# Side-chain swaps in a minibinder against a Providencia cyclophilin-like fold protein

The starting design is a 72-residue minibinder that rests its second and third helices against a cyclophilin-like fold protein from Providencia.

Target sequence: MRKLMQALSLIVLLSSSDLFAEGDVMLKIQLETSSGEIATATLIDNQPAKDFYNSLPLTLTLSDFADTEKQARGLPNSLNTKESPKGYQPKSGDLAHYKPWNNFIIFYNDDNFANGLVLLGHLDNNIVIFSQKGDITVTMTKITP

Starting design: DAFEALFRILERIRPHFSPSEADQFREMREAIQERKDKVQETGDEEDLEDLENMRPQFVKFAASQIKEYLSQ

A model of the two together, with the target as the first chain:
Amino acid sequence: MRKLMQALSLIVLLSSSDLFAEGDVMLKIQLETSSGEIATATLIDNQPAKDFYNSLPLTLTLSDFADTEKQARGLPNSLNTKESPKGYQPKSGDLAHYKPWNNFIIFYNDDNFANGLVLLGHLDNNIVIFSQKGDITVTMTKITP
Amino acid sequence: DAFEALFRILERIRPHFSPSEADQFREMREAIQERKDKVQETGDEEDLEDLENMRPQFVKFAASQIKEYLSQ
């Protein structure tokens, strides 16, 4: 009787632990504008996203491009895209890197497939900060687990 | 070649650019020229591929600026 009750308690604990500690810590970042607006993003598990995360903190001034994205050049180091797909089709809220331009991108509308485009992650919230017209200066920092 | 034709067009309409658009044009032109120089120097397939993959975004920029200019 006691062994069965202890086993059930252990199973519940293991199930809860498995939900929280599926082994991997998701890399998260904060984006703060010069006017104090805040968003967060979750990076995907690929090498370019890890390289980007490890380059933080980073302050960039993002400019509108093509009514679909905010973008800036100024990444301090190239991201390792050797094992990345040739390109992808971006969606609103994506954080991305365009290899030929060595830039950083936040999409606020969907766009066509682009060769050399690499997904880094996705905004968790507050995409409206980035869809407003005009340059926006953003400071990106690691969120420690 | 196709880049140079678009550079000439954009230089003619450049006075109508916002400061941000002018900065974008300058940066794109410099990045394209730097990549062209690398292709000439190395002949590396990766540098050539990167140059080719710059074209769609630059054409998109140029088309957007020309459209904006013509709609004035």

The binder's Met28, Met54, Gln57 and Phe61 help cover a nonpolar patch formed by the target's Phe65, Tyr98, Pro100 and Trp101. Around it, salt bridges reach the target's Arg73, Lys99 and Asp111.

Every structure and outcome here comes from prediction rather than measurement. Each trial makes swaps in the reference, the best binder so far, and is judged against it.

## Trial 1: glutamate 27 to alanine, serine 64 to phenylalanine

The binder's Glu27 forms a salt bridge with the target's Arg73, while its Ser64 has no stable partner. Given these swaps, the model expects improved binding, and the variant becomes the reference.

Ala27 packs against Arg73, and Phe64 lies on the target's loop residues Ala66 and Asp67. The binder's Lys60 also gains the target's Thr68 and Glu69. Covering the loop plausibly outweighs the lost salt bridge, though neither swap is tested alone.

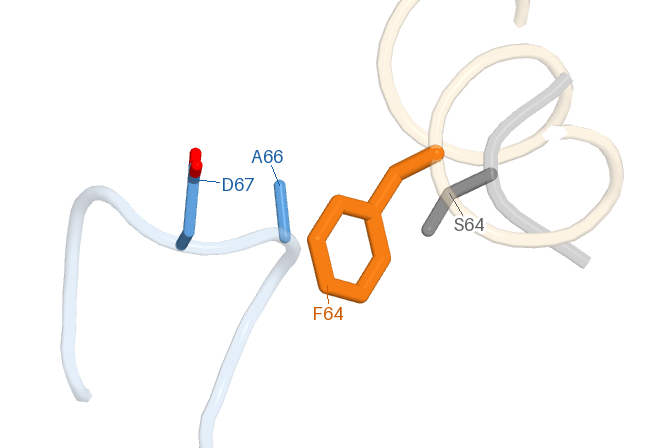
Serine 64 to phenylalanine beside the target's Ala66 and Asp67, with the old side chain gray, the new one orange and target residues blue. Throughout, dashed lines are the polar contacts of just the one model drawn; the text counts only contacts that most of the models share.

## Trial 2: glutamine 57 to arginine

Gln57, on the third helix, now packs only against the target's Tyr98. The arginine variant is predicted to bind more tightly than the reference and replaces it.

Arg57 packs against the target's Phe65, Tyr98, Trp101, Ala114 and Leu117 and forms salt bridges with Glu69 and Asp111. Arginine probably suits this site because its long stem lies along aromatic rings while its positive tip reaches the acids.

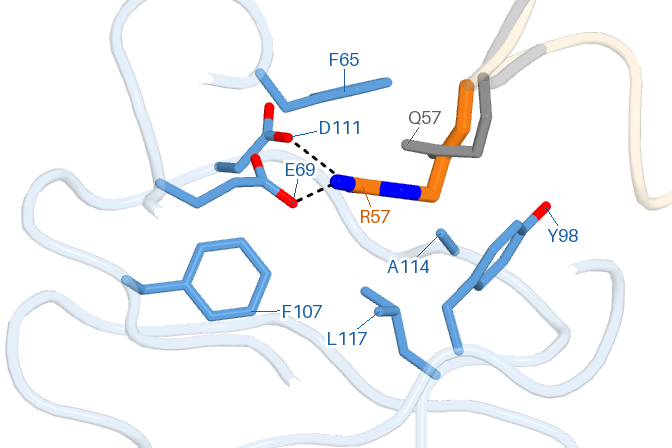
Glutamine 57 to arginine, with the target's Phe65, Glu69, Tyr98 and Asp111 among the residues drawn.

## Trial 3: methionine 54 to glutamine

Met54 rests on the target's Pro100. The predicted effect on binding is neutral, and the reference stands.

Gln54 keeps that packing and adds a hydrogen bond to the target's Trp101. The bond may merely offset the cost of partly burying a polar group.

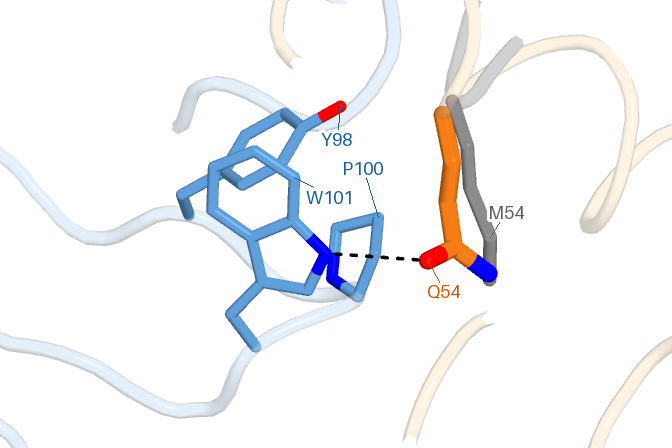
Methionine 54 to glutamine beside the target's Tyr98, Pro100 and Trp101.

## Trial 4: glutamate 49 to serine, methionine 54 to arginine, arginine 57 to histidine, lysine 60 to methionine

Glu49 pairs with the target's Lys86, Met54 covers Pro100, and both Arg57 and Lys60 pack on Phe65 and bridge to Glu69 and Asp111. With these swaps, much predicted affinity is lost, and they are dropped.

The model cannot place this binder reliably, so there are no new contacts to read. Removing both positive charges facing the target's acids is a plausible cause, but blame cannot be assigned.

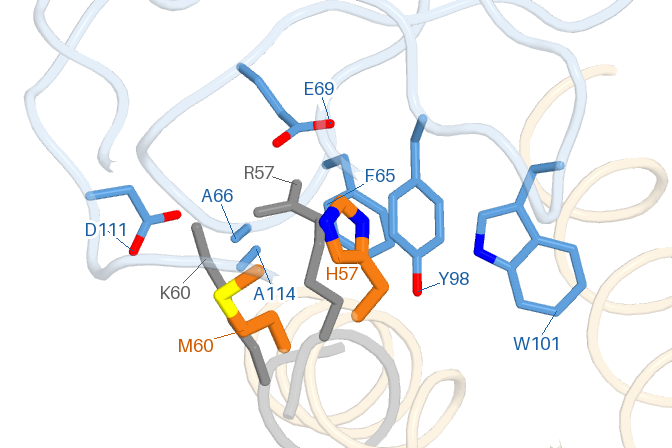
Arginine 57 to histidine and lysine 60 to methionine, near the target's Phe65, Glu69 and Asp111.

## Trial 5: alanine 31 to serine

Ala31, on the second helix, only grazes the target's Pro100 and Trp101. The serine variant performs worse than the reference in prediction and is set aside.

Ser31 is just as peripheral, so its own contacts do not explain the drop. Elsewhere, the binder's Asn53 loses its hydrogen bond to the target's Asn115, and Arg57 and Lys60 shed some packing.

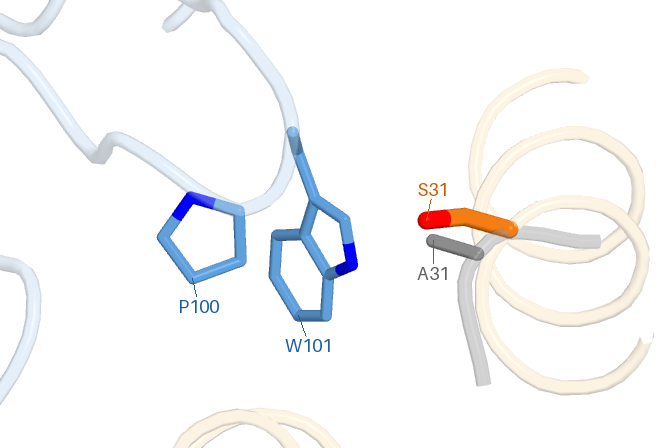
Alanine 31 to serine beside the target's Pro100 and Trp101.

## Trial 6: alanine 27 to phenylalanine, alanine 31 to serine, asparagine 53 to phenylalanine, methionine 54 to glutamine

Ala27 touches the target's Arg73, Ala31 and Met54 sit by Pro100, and Asn53 hydrogen-bonds to Asn115 and, through its backbone, to Tyr98. The bottom line is improved predicted binding, and all four swaps enter the reference.

Phe27 spans the target's Arg73 and Trp101, while Phe53 keeps the backbone bond and covers Asn115 and Gly116. Ser31 and Gln54 stay by Pro100, and the binder's Gln24 now hydrogen-bonds to the target's Gln71 and Arg73. Since neither Ser31 nor Gln54 helped alone, the added rings are the likelier source of the gain, though their shares are unknown.

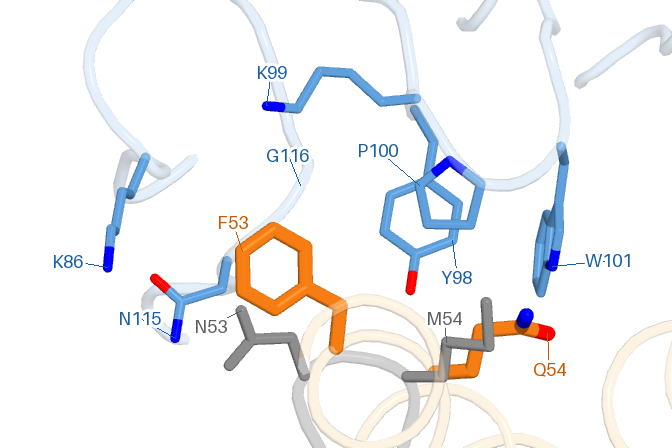
Asparagine 53 to phenylalanine and methionine 54 to glutamine, with the target's Tyr98, Pro100, Asn115 and Gly116.

## Trial 7: arginine 57 to histidine, phenylalanine 64 to leucine

Arg57 joins the target's aromatic patch to Glu69 and Asp111, and Phe64 covers Ala66 and Asp67. Given these swaps, the model expects diminished binding, so the reference stays.

His57 keeps the aromatic packing but neither salt bridge, as fits a shorter, mostly uncharged side chain. Leu64 touches only Ala66, and the binder's Lys60 leaves the target's Phe65 and Thr68. Either swap could be responsible.

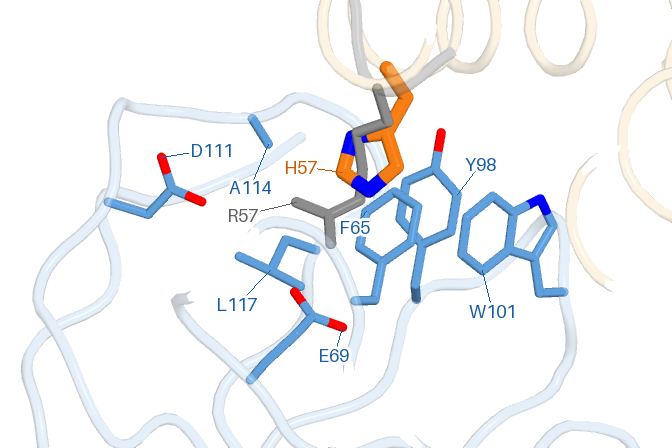
Arginine 57 to histidine, with the target's Phe65, Glu69, Tyr98, Trp101 and Asp111.

## Trial 8: serine 20 to leucine, glutamine 24 to aspartate, glutamate 49 to glutamine, glutamine 54 to leucine

Ser20 brushes the target's Ser63 and Asp135, and Gln24 meets Phe65, Gln71 and Arg73. Glu49 pairs with the target's Lys86, and Gln54 rests on Pro100. The variant is predicted to bind far less tightly and is discarded.

Leu20 packs on Ser63 and Asp135, Asp24 bonds to Ser63 and Arg73, and Leu54 spreads over Tyr98, Pro100 and Trp101. Gln49 loses the salt bridge. That loss, or leucine covering a charged group, may outweigh the added packing.

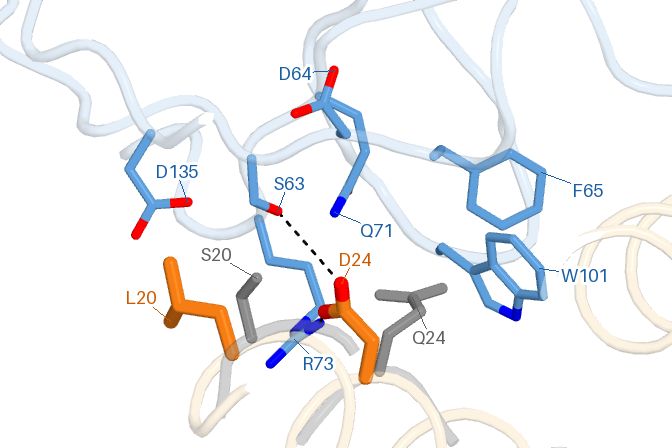
Glutamine 24 to aspartate and serine 20 to leucine, near the target's Ser63, Gln71, Arg73 and Asp135.

## Trial 9: phenylalanine 64 to tyrosine

Phe64 lies on the target's Ala66 and Asp67. The computed effect on binding is neutral, and phenylalanine stays.

Tyr64 packs the same way and hydrogen-bonds to the target's Lys133. The ring seems to be what counts, perhaps because the new bond competes with water.

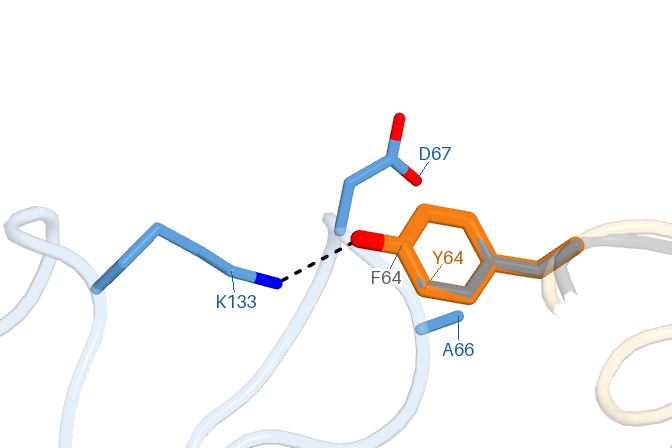
Phenylalanine 64 to tyrosine, with the target's Ala66, Asp67 and Lys133.

## Trial 10: arginine 57 to lysine

Arg57 packs on the target's Phe65, Tyr98 and Trp101 and bridges to Glu69 and Asp111. With lysine, predicted affinity is neither gained nor lost, and the reference keeps arginine.

Lys57 retains Tyr98, Trp101 and the Glu69 salt bridge. A long, positive side chain reaching Glu69 appears sufficient, even without the bridge to Asp111.

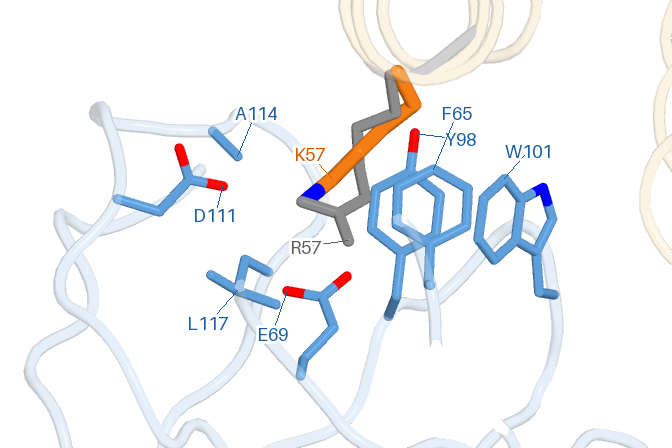
Arginine 57 to lysine, with the target's Glu69, Tyr98, Trp101 and Asp111.

## Trial 11: methionine 28 to valine, phenylalanine 64 to tyrosine

Met28 touches the target's Trp101, and Phe64 covers Ala66 and Asp67. The variant is modelled as on par with the reference and is not kept.

Val28 still reaches Trp101, and Tyr64 again bonds to the target's Lys133. Since tyrosine alone was neutral, a smaller nonpolar residue seems adequate at position 28.

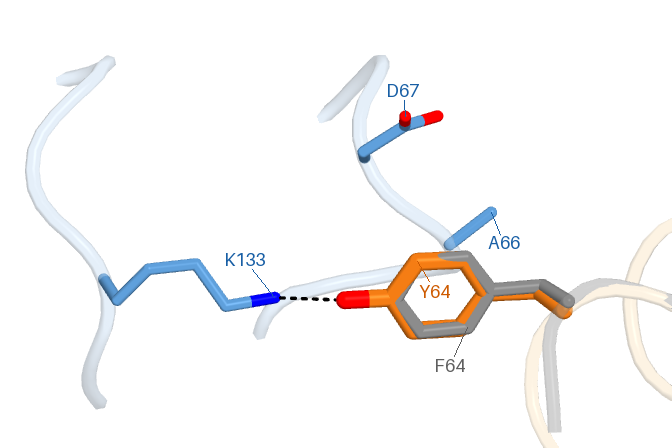
Phenylalanine 64 to tyrosine beside the target's Ala66, Asp67 and Lys133.

## Trial 12: glutamine 24 to glutamate, methionine 28 to glutamine, aspartate 50 to serine, phenylalanine 53 to glutamate

Gln24 bonds to the target's Gln71 and Arg73, Met28 touches Trp101, Asp50 grazes Pro100, and Phe53 covers Asn115 and Gly116. The bottom line is far poorer predicted binding, and the swaps are dropped.

Glu24 bridges to Arg73, Gln28 stays on Trp101, and Ser50 has no lasting contact. Glu53 bonds to the Gly116 backbone, while the binder's Glu49 loses the target's Lys86. Polar groups replacing nonpolar ones at 28 and 53 may be costly to bury despite the new bonds.

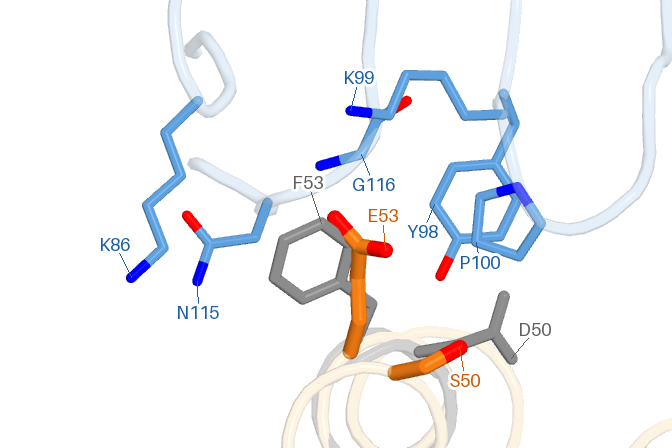
Phenylalanine 53 to glutamate and aspartate 50 to serine, near the target's Lys86, Pro100, Asn115 and Gly116.

## Trial 13: arginine 26 to tryptophan, phenylalanine 27 to leucine, serine 31 to methionine, phenylalanine 53 to leucine

Arg26 sits near the target's like-charged Arg73, Phe27 spans Arg73 and Trp101, Ser31 skims Pro100, and Phe53 covers Asn115 and Gly116. The model expects greatly diminished binding, so the reference stands.

Trp26 finds no partner, Leu27 loses Trp101, Met31 gains it, and Leu53 packs on Pro100, Asn115 and Gly116. The binder's Asp23 and Gln24 both release Arg73. Flat rings may fit these surfaces better than branched leucines, though no swap is isolated.

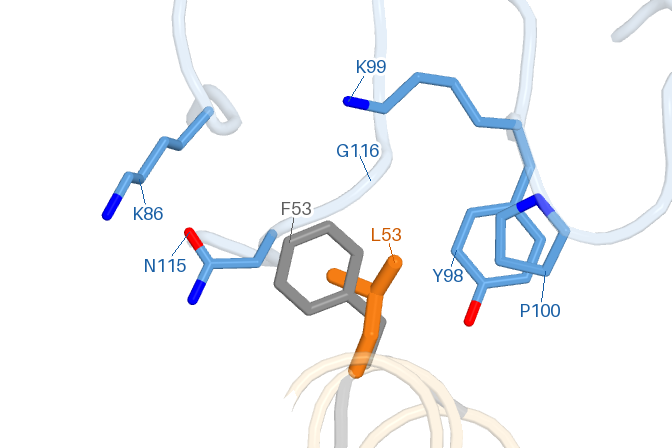
Phenylalanine 53 to leucine, with the target's Tyr98, Pro100, Asn115 and Gly116.

## Trial 14: aspartate 50 to asparagine

Asp50 makes only glancing contact with the target's Pro100. The variant is predicted to bind as tightly as the reference, which is retained.

Asn50 is equally marginal, suggesting that the charge here now contributes little.

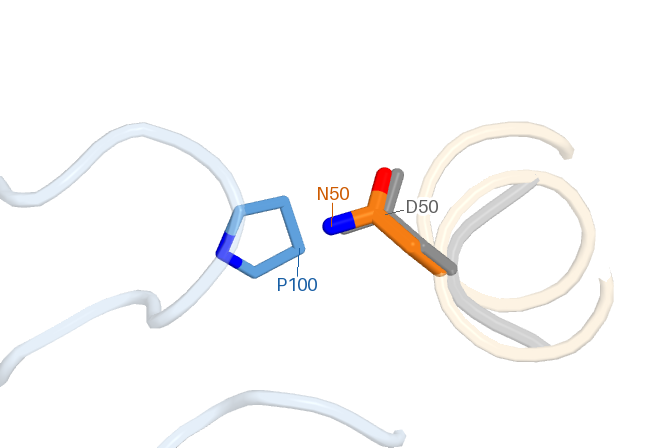
Aspartate 50 to asparagine beside the target's Pro100.

## Trial 15: serine 31 to threonine, phenylalanine 61 to asparagine

Ser31 skims the target's Pro100, and Phe61 packs against Phe65. The predicted effect on binding is a large reduction, and neither swap is kept.

Thr31 makes no stable contact. Asn61 still touches Phe65 and bonds to the target's Ala66 backbone, while the binder's Gln24 leaves Phe65, Gln71 and Arg73. Losing ring-on-ring packing is a likely cause, but threonine, which favors helices poorly, may contribute.

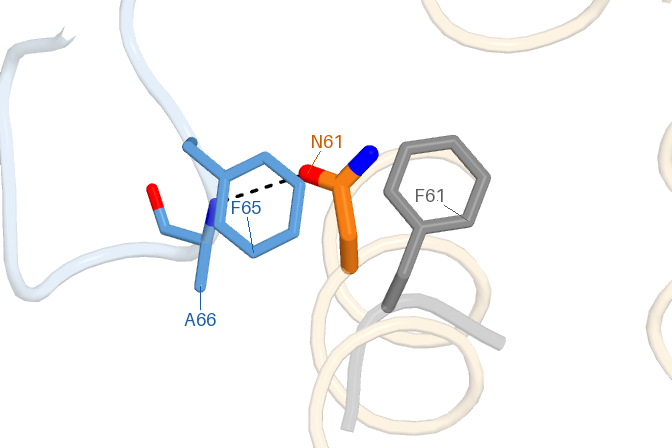
Phenylalanine 61 to asparagine beside the target's Phe65 and Ala66.

## Trial 16: phenylalanine 27 to histidine, phenylalanine 64 to tyrosine

Phe27 spans the target's Arg73 and Trp101, and Phe64 covers Ala66 and Asp67. Predicted affinity is essentially unchanged, and so is the reference.

Both new rings keep those contacts, suggesting that shape matters more than a purely nonpolar surface at these positions. The binder's Gln24 shifts from the target's Gln71 and Arg73 to Ser63 and the Asp64 backbone, so its exact partners seem unimportant.

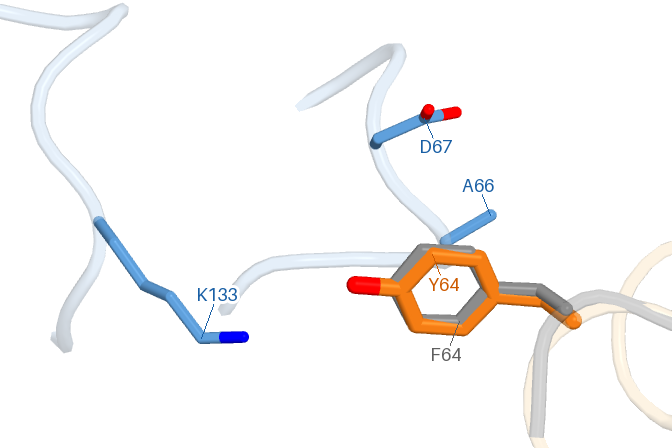
Phenylalanine 64 to tyrosine, shown with the target's Ala66, Asp67 and Lys133.

## The best design and what the target wants

The best design is the one from trial 6, carrying Phe27, Ser31, Phe53, Gln54, Arg57 and Phe64. It has a confidently modelled interface and is predicted to bind far better than the start.

Final design: DAFEALFRILERIRPHFSPSEADQFRFMRESIQERKDKVQETGDEEDLEDLEFQRPRFVKFAAFQIKEYLSQ

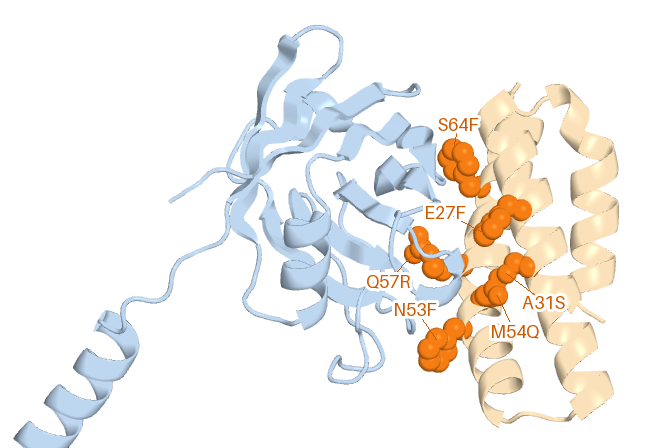
The final complex, with the target pale blue, the binder pale orange and side chains that differ from the start as orange spheres.

The clearest preference in the predictions is a long, positive side chain, arginine or lysine, at binder position 57, crossing the target's Tyr98 and Trp101 to reach Glu69. The binder's Lys60 engages the same acidic site and looks worth keeping.

On evidence mostly from combined swaps, the predictions also favor rings at binder position 27 over the target's Arg73 and Trp101, at 53 over Asn115 and Gly116, at 61 against Phe65, and at 64 over Ala66 and Asp67. Histidine serves at 27 and tyrosine at 64. Position 28 accepts methionine or valine, 54 methionine or glutamine, and 50 aspartate or asparagine. Ser31 is unfavorable alone and may simply be a passenger.

The predictions argue against removing the charge at 57, trading the rings for leucine or for nonaromatic polar residues, and giving up the binder's Glu49 salt bridge with the target's Lys86, although each occurred only alongside other changes. Extra hydrogen bonds alone bring no clear predicted gain.